# Review of a nanobody interface on glucose-1-phosphate adenylyltransferase

The surface that the nanobody covered on glucose-1-phosphate adenylyltransferase from flowering plants (Mesangiospermae) consisted mostly of strands and loops, with hydrophobic side chains lying among charged ones. The target sequence may represent a single domain of the enzyme.

Target sequence: MMMGADGYQTDAEIASLLENGKVPIGVGENTKIRKCIIDKNAKIGRNVIIANADGVEEADRPEEGFYIRSGIVVVVKNATIKDGTVI

Starting nanobody: QVQLQESGGGLVQAGGSLRLSCAASGFTVSSDLMGWYRQAPGKEREFVAWILRNGNLLYADSVKGRFTISRDNAKNTVYLQMNSLKPEDTAVYYCARRVRGGSPGDIYWGQGTQVTVSS

A model of the two together, with the target as the first chain:
């Protein structure tokens, strides 16, 4: 689920855009996202992978703009995930 | 001194195969996240494949079904088997490392190996 300043996108809308080769609001090209919640005004760069790459159930990474709960990555409000990041 | 040394690139005809190797030193490939990226002329470096948690694999849509990432822990080496190659696969291929549990933005790169696919 991703929320932006100009609108709100559900997890289903984000998944549909990515499956159809489209880029959701605030998400850069070539980015792959799995099991993720994207909060309001988050900006996700190009060539980003959000897939819980470390395979953890819980994490608190506020300095990097996310936390993990029950294996789900949550990108926090107003965070910027820079190009090439692997979460 | 962490080092990532790619090899196995070359010139190949469309439809052909290549196997790339990434020999690692200074760390154990099984302890970190290992992957492959590529950069075509005039384009940004893009992800190709990663070995994620517990050996789970992730591929870019453009290579899925044609490329296979693997590792050999005894040789401390990661491989990219590239089958059914297309001219669009022409790029410099980079081995990539992200420290497990480390900063998600800190990706370490090798020097790269050129793959050229002719029609």
């Amino acid at each position: 689920m991703m929320m932006g300043a100009d609108g709100y996108q559900t997890d289903a809308e984000i998944a549909s855009l990515l499956e159809n080769g489209k880029v959701p609001i605030g998400v850069g090209e070539n980015t792959k996202i799995r099991k993720c919640i994207i909060d309001k005004n988050a900006k996700i760069g190009r060539n980003v992978i959000i897939a819980n790459a470390d395979g953890v159930e819980e994490a608190d990474r506020p300095e990097e703009g996310f936390y993990i709960r029950s294996g789900i990555v949550v990108v926090v409000k107003n965070a910027t995930i820079k190009d090439g990041t692997v979460i | 001194q962490v080092q990532l040394q790619e090899s196995g690139g070359g010139l190949v005809q469309a439809g052909g195969s290549l196997r790339l190797s990434c020999a690692a030193s200074g760390f154990t490939v099984s302890s970190d996240l290992m992957g492959w990226y590529r950069q075509a002329p005039g384009k940004e470096r893009e992800f190709v494949a990663w070995i994620l948690r517990n050996g789970n694999l992730l591929y870019a849509d453009s290579v899925k079904g044609r490329f296979t990432i693997s590792r050999d822990n005894a040789k401390n080496t990661v491989y990219l088997q590239m089958n059914s190659l297309k001219p669009e696969d022409t790029a410099v291929y980079y081995c990539a490392r992200r420290v497990r549990g480390g900063s998600p933005g800190d990706i370490y790169w090798g020097q790269g190996t050129q793959v050229t696919v002719s029609s």

All structures and effects on binding here were computed, so they are presumably reasonable guesses, not measurements. Numbering runs sequentially along each chain and follows no antibody scheme. Each trial made a mutation in the reference, meaning the best design up to that point, and was judged against it.

## The target's A53–D54 loop and I49 strand

Trial 1 made R98Y in CDR3, where the arginine formed a salt bridge with target D54, lay against target V86 and hydrogen-bonded to its backbone. The mutation was predicted to worsen binding greatly. The variant could not be placed on the target with confidence, plausibly because tyrosine cannot replace a positive charge paired with aspartate.

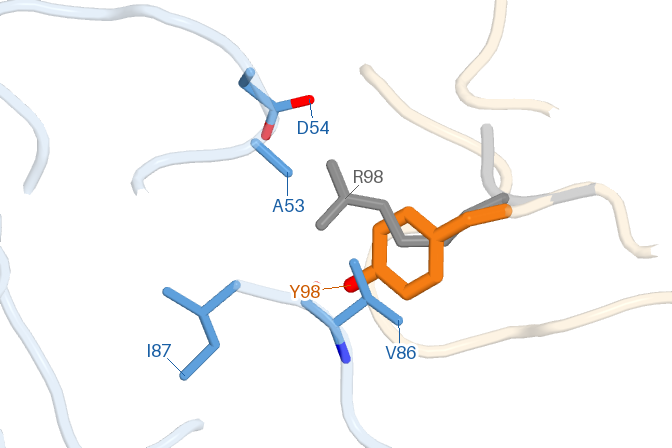
R98Y laid onto the earlier pose near target A53, D54, V86 and I87, with the old side chain gray, the new one orange and target residues blue. Dashes in these pictures mark polar contacts in a single prediction; a bond that most other predictions lack is treated as absent in the text.

Trial 2 made L33R in CDR1, replacing a leucine that rested on target A53. Carrying it, the modelled complex appeared far less stable than the reference. No reliable pose emerged, so it is only an inference that arginine was too long for this space.

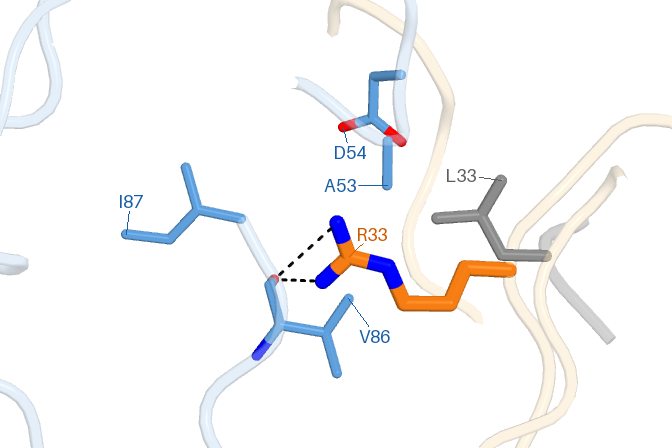
L33R beside target A53, D54, V86 and I87.

Trial 3 made L52F in CDR2, at another leucine touching target A53. The prediction flagged a possible no-op for affinity, and the leucine stayed. The phenylalanine met target A51 instead, while binder R53 lost its backbone hydrogen bond to target A53 and binder R100 gained contact with target D54. These changes may have cancelled out.

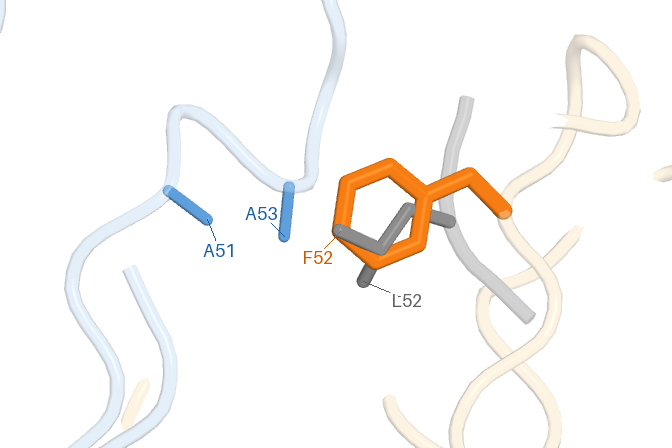
L52F with target A51 and A53.

Trial 4 made L58E in CDR2, where the leucine lay against target K32 and I49. This mutation was predicted to improve binding, and the variant became the reference. The glutamate kept the contact with I49 and formed a salt bridge with target R34, while binder F47 gained contacts with target N30 and N47. Glutamate probably suited the spot because its carbon stem could cover the isoleucine while its charged tip reached the arginine.

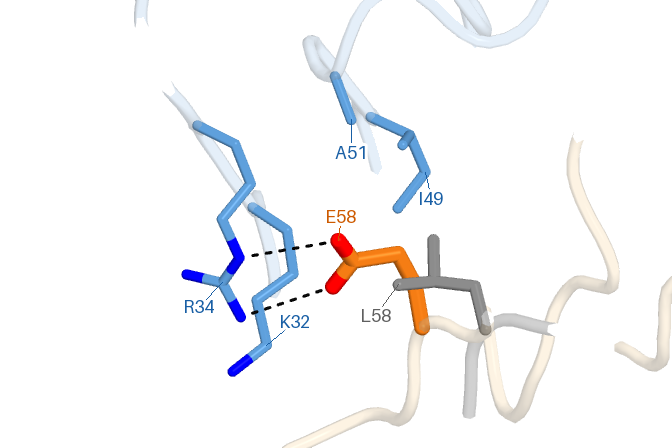
L58E among target K32, R34, I49 and A51.

Trial 5 made L33N, at the CDR1 leucine on target A53. With it, the computed complex appeared more stable than the reference, and it was carried forward alongside L58E. The asparagine still touched A53 and added a hydrogen bond to target D54. Binder N54 also gained hydrogen bonds to the backbone of target A51, N52 and A53. A compact polar side chain seemed to match this loop better than either leucine or the much longer arginine.

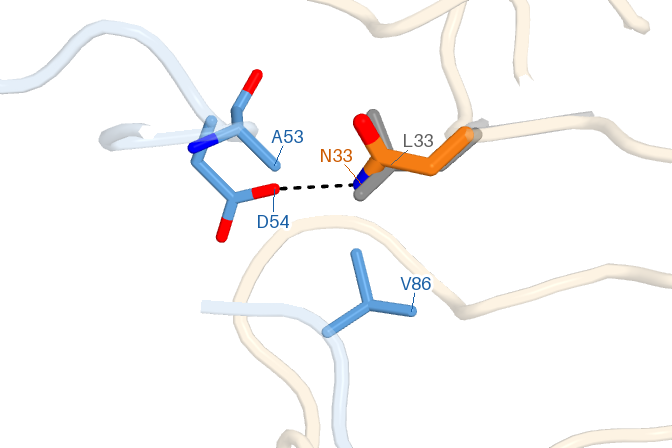
L33N beside target A53, D54 and V86.

## The surface around target D54, R61 and E64

Trial 6 made R100Y in CDR3, where the arginine leaned on target D54. Predicted affinity was flagged as about the same, and the reference stood. Tyrosine made the same contact, which suggested that the positive charge contributed little here.

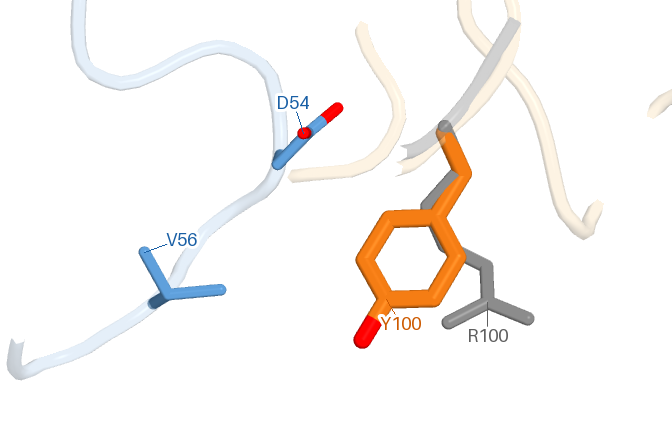
R100Y near target D54 and V56.

Trial 7 made L52F again, now in the L33N+L58E reference, where the leucine still touched target A53. The mutation was predicted to weaken binding severely. The ring contacted target I49, A51, A53 and V86, but the hydrogen bonds from binder N33 to target D54 and from binder R53 to target A53 disappeared. Its bulk may have disturbed a polar network that had not yet formed in trial 3. A mutation tolerated in one background can thus be costly in another, even while touching more of the target.

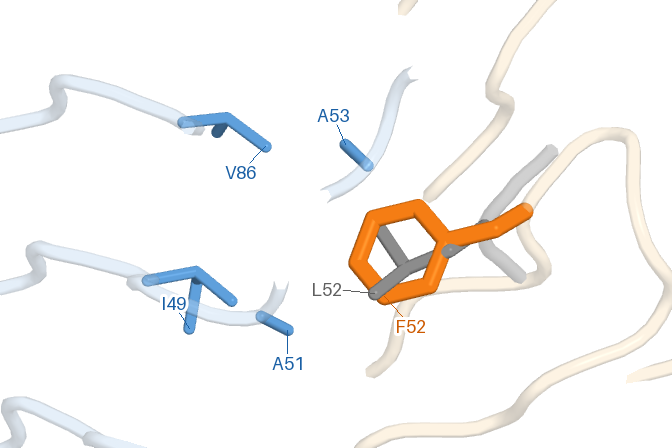
L52F among target I49, A51, A53 and V86.

Trial 8 made G105Y in CDR3, at a glycine that only grazed target K82 and T85. Carrying the tyrosine, the modelled complex appeared about as stable as the reference, and the mutation was not kept. The ring lay against target E64 and K82, but binder S103 lost its hydrogen bond to E64, perhaps an even trade.

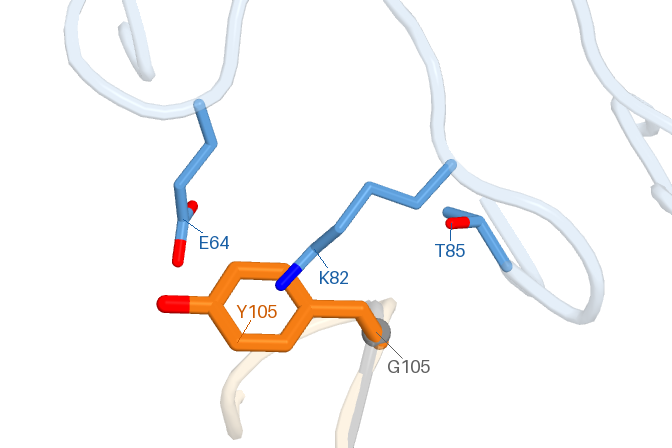
G105Y with target E64, K82 and T85.

Trial 9 made G101E in CDR3, where the glycine backbone hydrogen-bonded to target D54. The computed result flagged little change in affinity, so the glycine remained. The bond survived, presumably because it did not depend on the side chain, and the glutamate found no additional partner.

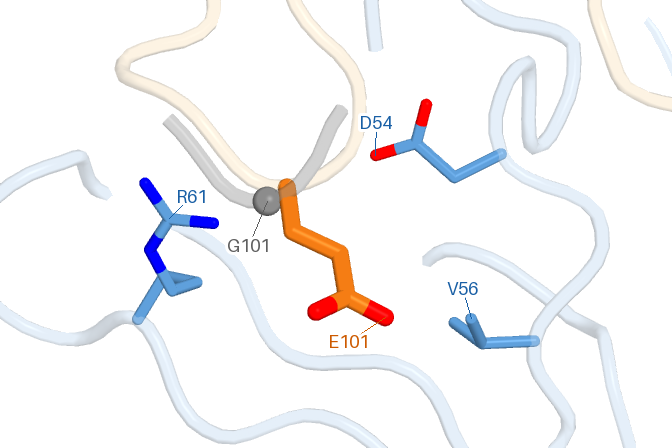
G101E near target D54, V56 and R61.

Trial 10 made G102R at the next glycine, whose backbone hydrogen-bonded to target R61. The mutation tended to worsen predicted binding. The new arginine scarcely reached R61, and binder N33 and R53 lost their respective hydrogen bonds to target D54 and A53. Repulsion between the arginines, or the loss of glycine's backbone freedom, could have shifted the binder.

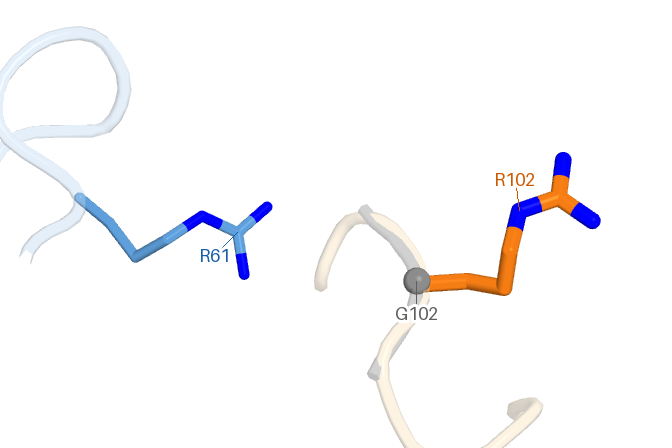
G102R beside target R61.

## CDR2 and the middle of CDR3

Trial 11 made Y59E in CDR2, at a tyrosine in marginal contact with target K32. With this change, the predicted complex appeared less stable than the reference. The glutamate was just as peripheral and formed no salt bridge, while binder N33 and R53 lost contacts with the target's A53–D54 loop. The local contacts did not explain that effect.

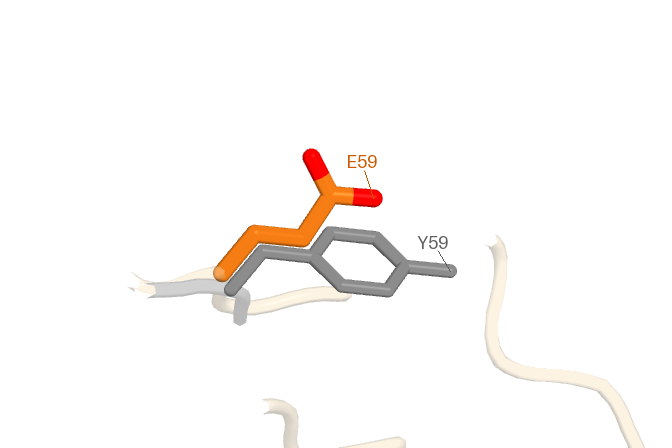
Y59E, with no target residue close enough to be drawn.

Trial 12 made N54D in CDR2, where the asparagine hydrogen-bonded to the backbone of target A51, N52 and A53. The prediction flagged a possible large loss of affinity. The new aspartate held no steady contact, and binder N33, L52 and R53 also lost contacts with the loop. Aspartate matches asparagine in size but lacks its amide hydrogen-bond donor, and it may also have been repelled by the target's own D54.

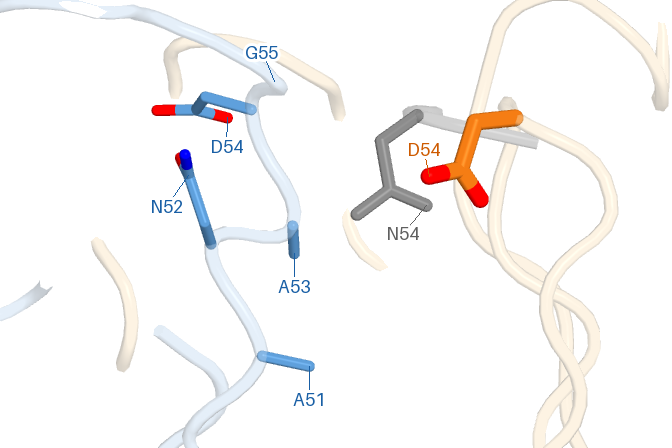
Binder N54D beside target A51, N52, A53, D54 and G55.

Trial 13 made R100K, at the CDR3 arginine resting on target D54. This mutation was expected to leave binding much as it was, and it was not adopted. Lysine touched D54 as arginine and tyrosine had, again suggesting a tolerant position.

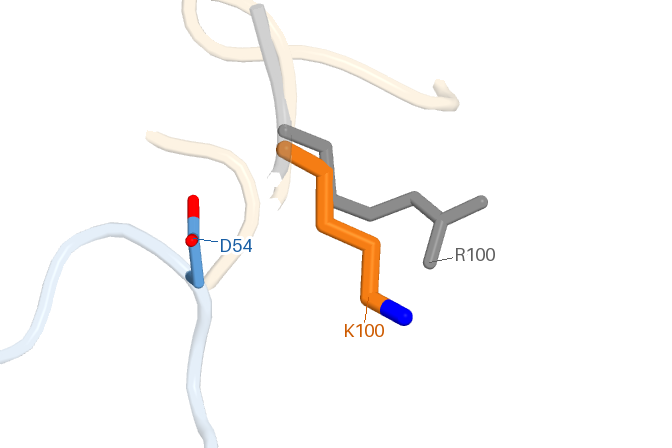
R100K next to target D54.

Trial 14 made P104Q in CDR3. The proline nestled against target E64, F66 and I87 and shared a backbone hydrogen bond with target V86. Carrying glutamine, the modelled complex appeared less stable than the reference. The new residue contacted only E64, and binder R98 lost its salt bridge to target D54, although binder R53 gained one. A flexible polar chain was probably a poor substitute for a rigid ring on this largely hydrophobic patch.

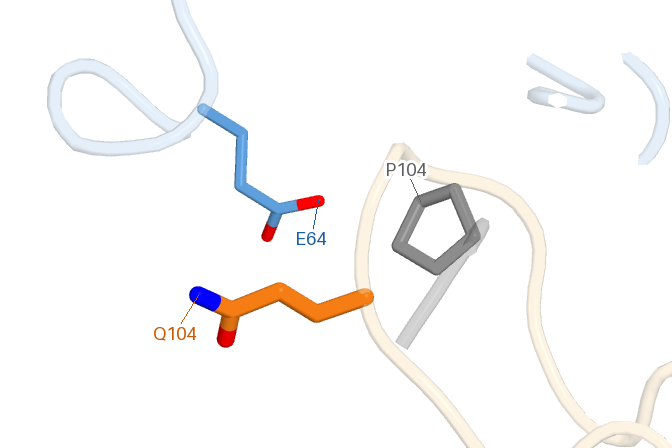
P104Q near target E64, with the old binder laid onto the new pose.

Trial 15 made N54Y, at the CDR2 asparagine bonded to the target backbone from A51 to A53. The flag here was a steep drop in predicted affinity. Tyrosine touched only target G55, and the asparagine's hydrogen bonds were gone. The ring was probably too large to sit where the amide had.

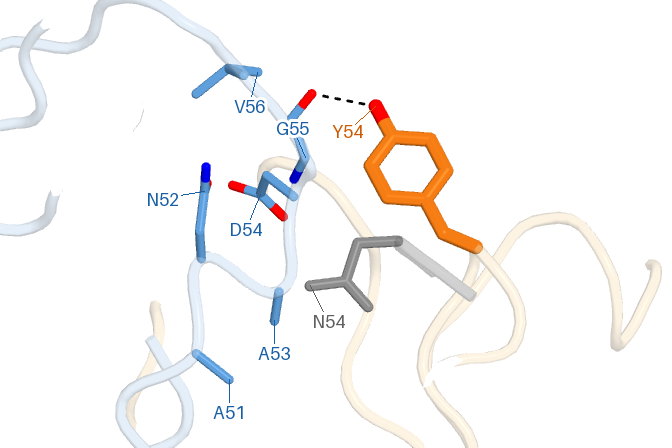
Binder N54Y along the target stretch from A51 to V56.

## CDR2 against target R34 and the A53–D54 loop

Trial 16 made E58K, replacing the glutamate that lay on target I49 and paired with target R34. The mutation was predicted to worsen binding greatly, and no trustworthy pose was obtained. Lysine would bring a positive charge close to target K32 and R34. The ranking of glutamate above leucine, with lysine far below glutamate, was consistent with charge governing this position.

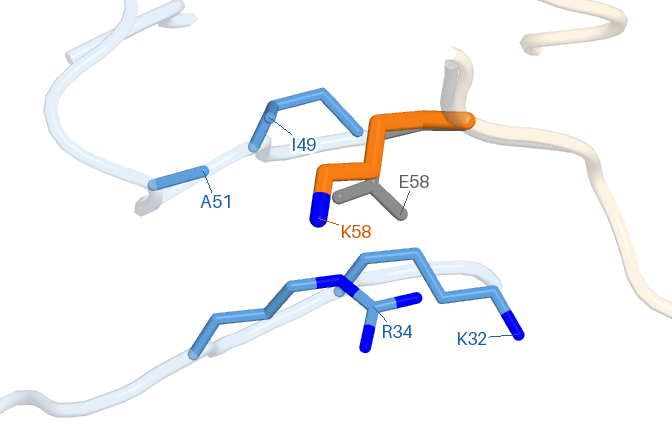
E58K laid onto the earlier pose, with target K32, R34, I49 and A51.

Trial 17 made R53L in CDR2. The arginine shared a backbone hydrogen bond with target A53, touched target D54 and hydrogen-bonded to the D54 backbone. Carrying leucine, the computed complex appeared more stable, and this variant became the reference. Leucine kept the bond to A53 and the packing against D54 but added nothing new, so the contacts did not explain the gain. A shorter, less flexible side chain may have cost less to hold in place.

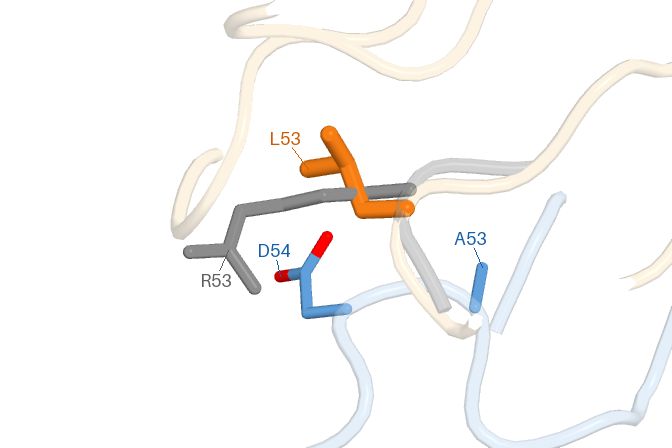
Binder R53L beside target A53 and D54.

Trial 18 made N54L, where the binder's asparagine still held the backbone of target A51, N52 and A53. The prediction flagged a possible major loss of affinity, and the asparagine stayed. Leucine reached only target G55, and binder K64 came near the like-charged target R34. Leucine is close to asparagine in size, so, taken with aspartate and tyrosine, it pointed to the amide as the important feature.

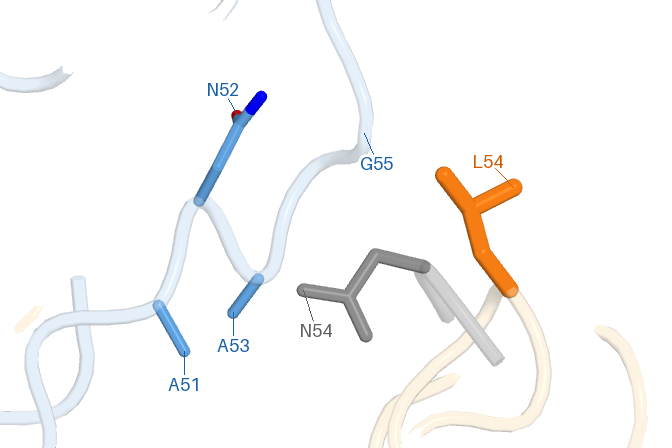
Binder N54L near target A51, N52, A53 and G55.

## The interface as a whole

The best design overall was L33N+R53L+L58E. It ranked far above the starting nanobody, and its interface was predicted with confidence.

Final nanobody: QVQLQESGGGLVQAGGSLRLSCAASGFTVSSDNMGWYRQAPGKEREFVAWILLNGNLEYADSVKGRFTISRDNAKNTVYLQMNSLKPEDTAVYYCARRVRGGSPGDIYWGQGTQVTVSS

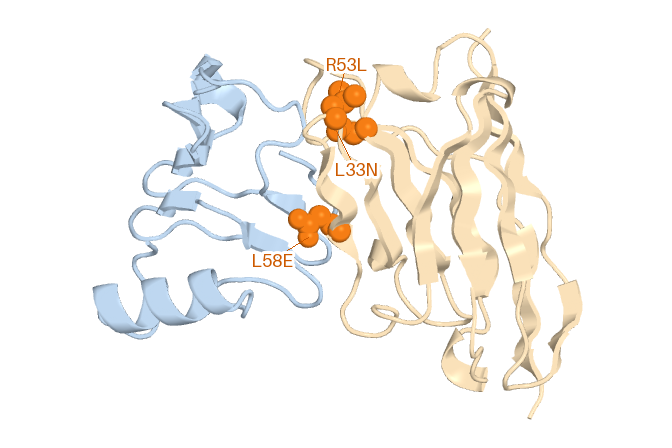
The whole final complex, with the target pale blue, the binder pale orange and the side chains of L33N+R53L+L58E as orange spheres.

The predictions favored a binder that met the target's A51–D54 loop with compact hydrogen-bonding groups: asparagine at binder positions 33 and 54, supported by binder R98 pairing with target D54. Beside them, leucine was preferred at binder position 53, and at 52 once N33 and E58 were present. The target's basic K32 and R34 were matched by the acidic binder residues D61 and E58, though only position 58 was tested.

Hydrophobic contact came from binder P104 on target F66 and I87, and from binder F47, W50 and I107, which were never varied, across target I49 and V86. Glycine was favored over arginine at binder position 102, whereas positions 100, 101 and 105 accepted the mutations tried without a predicted benefit.

On the binder, the predictions argued against positive charge at 33, 58 or 102, glutamate at 59, an aromatic ring at 52 beside the established hydrogen bonds, and the replacements tried for N54, R98 and P104. Above all, they favored matched charges and intact hydrogen bonds to the target's loop over added bulk.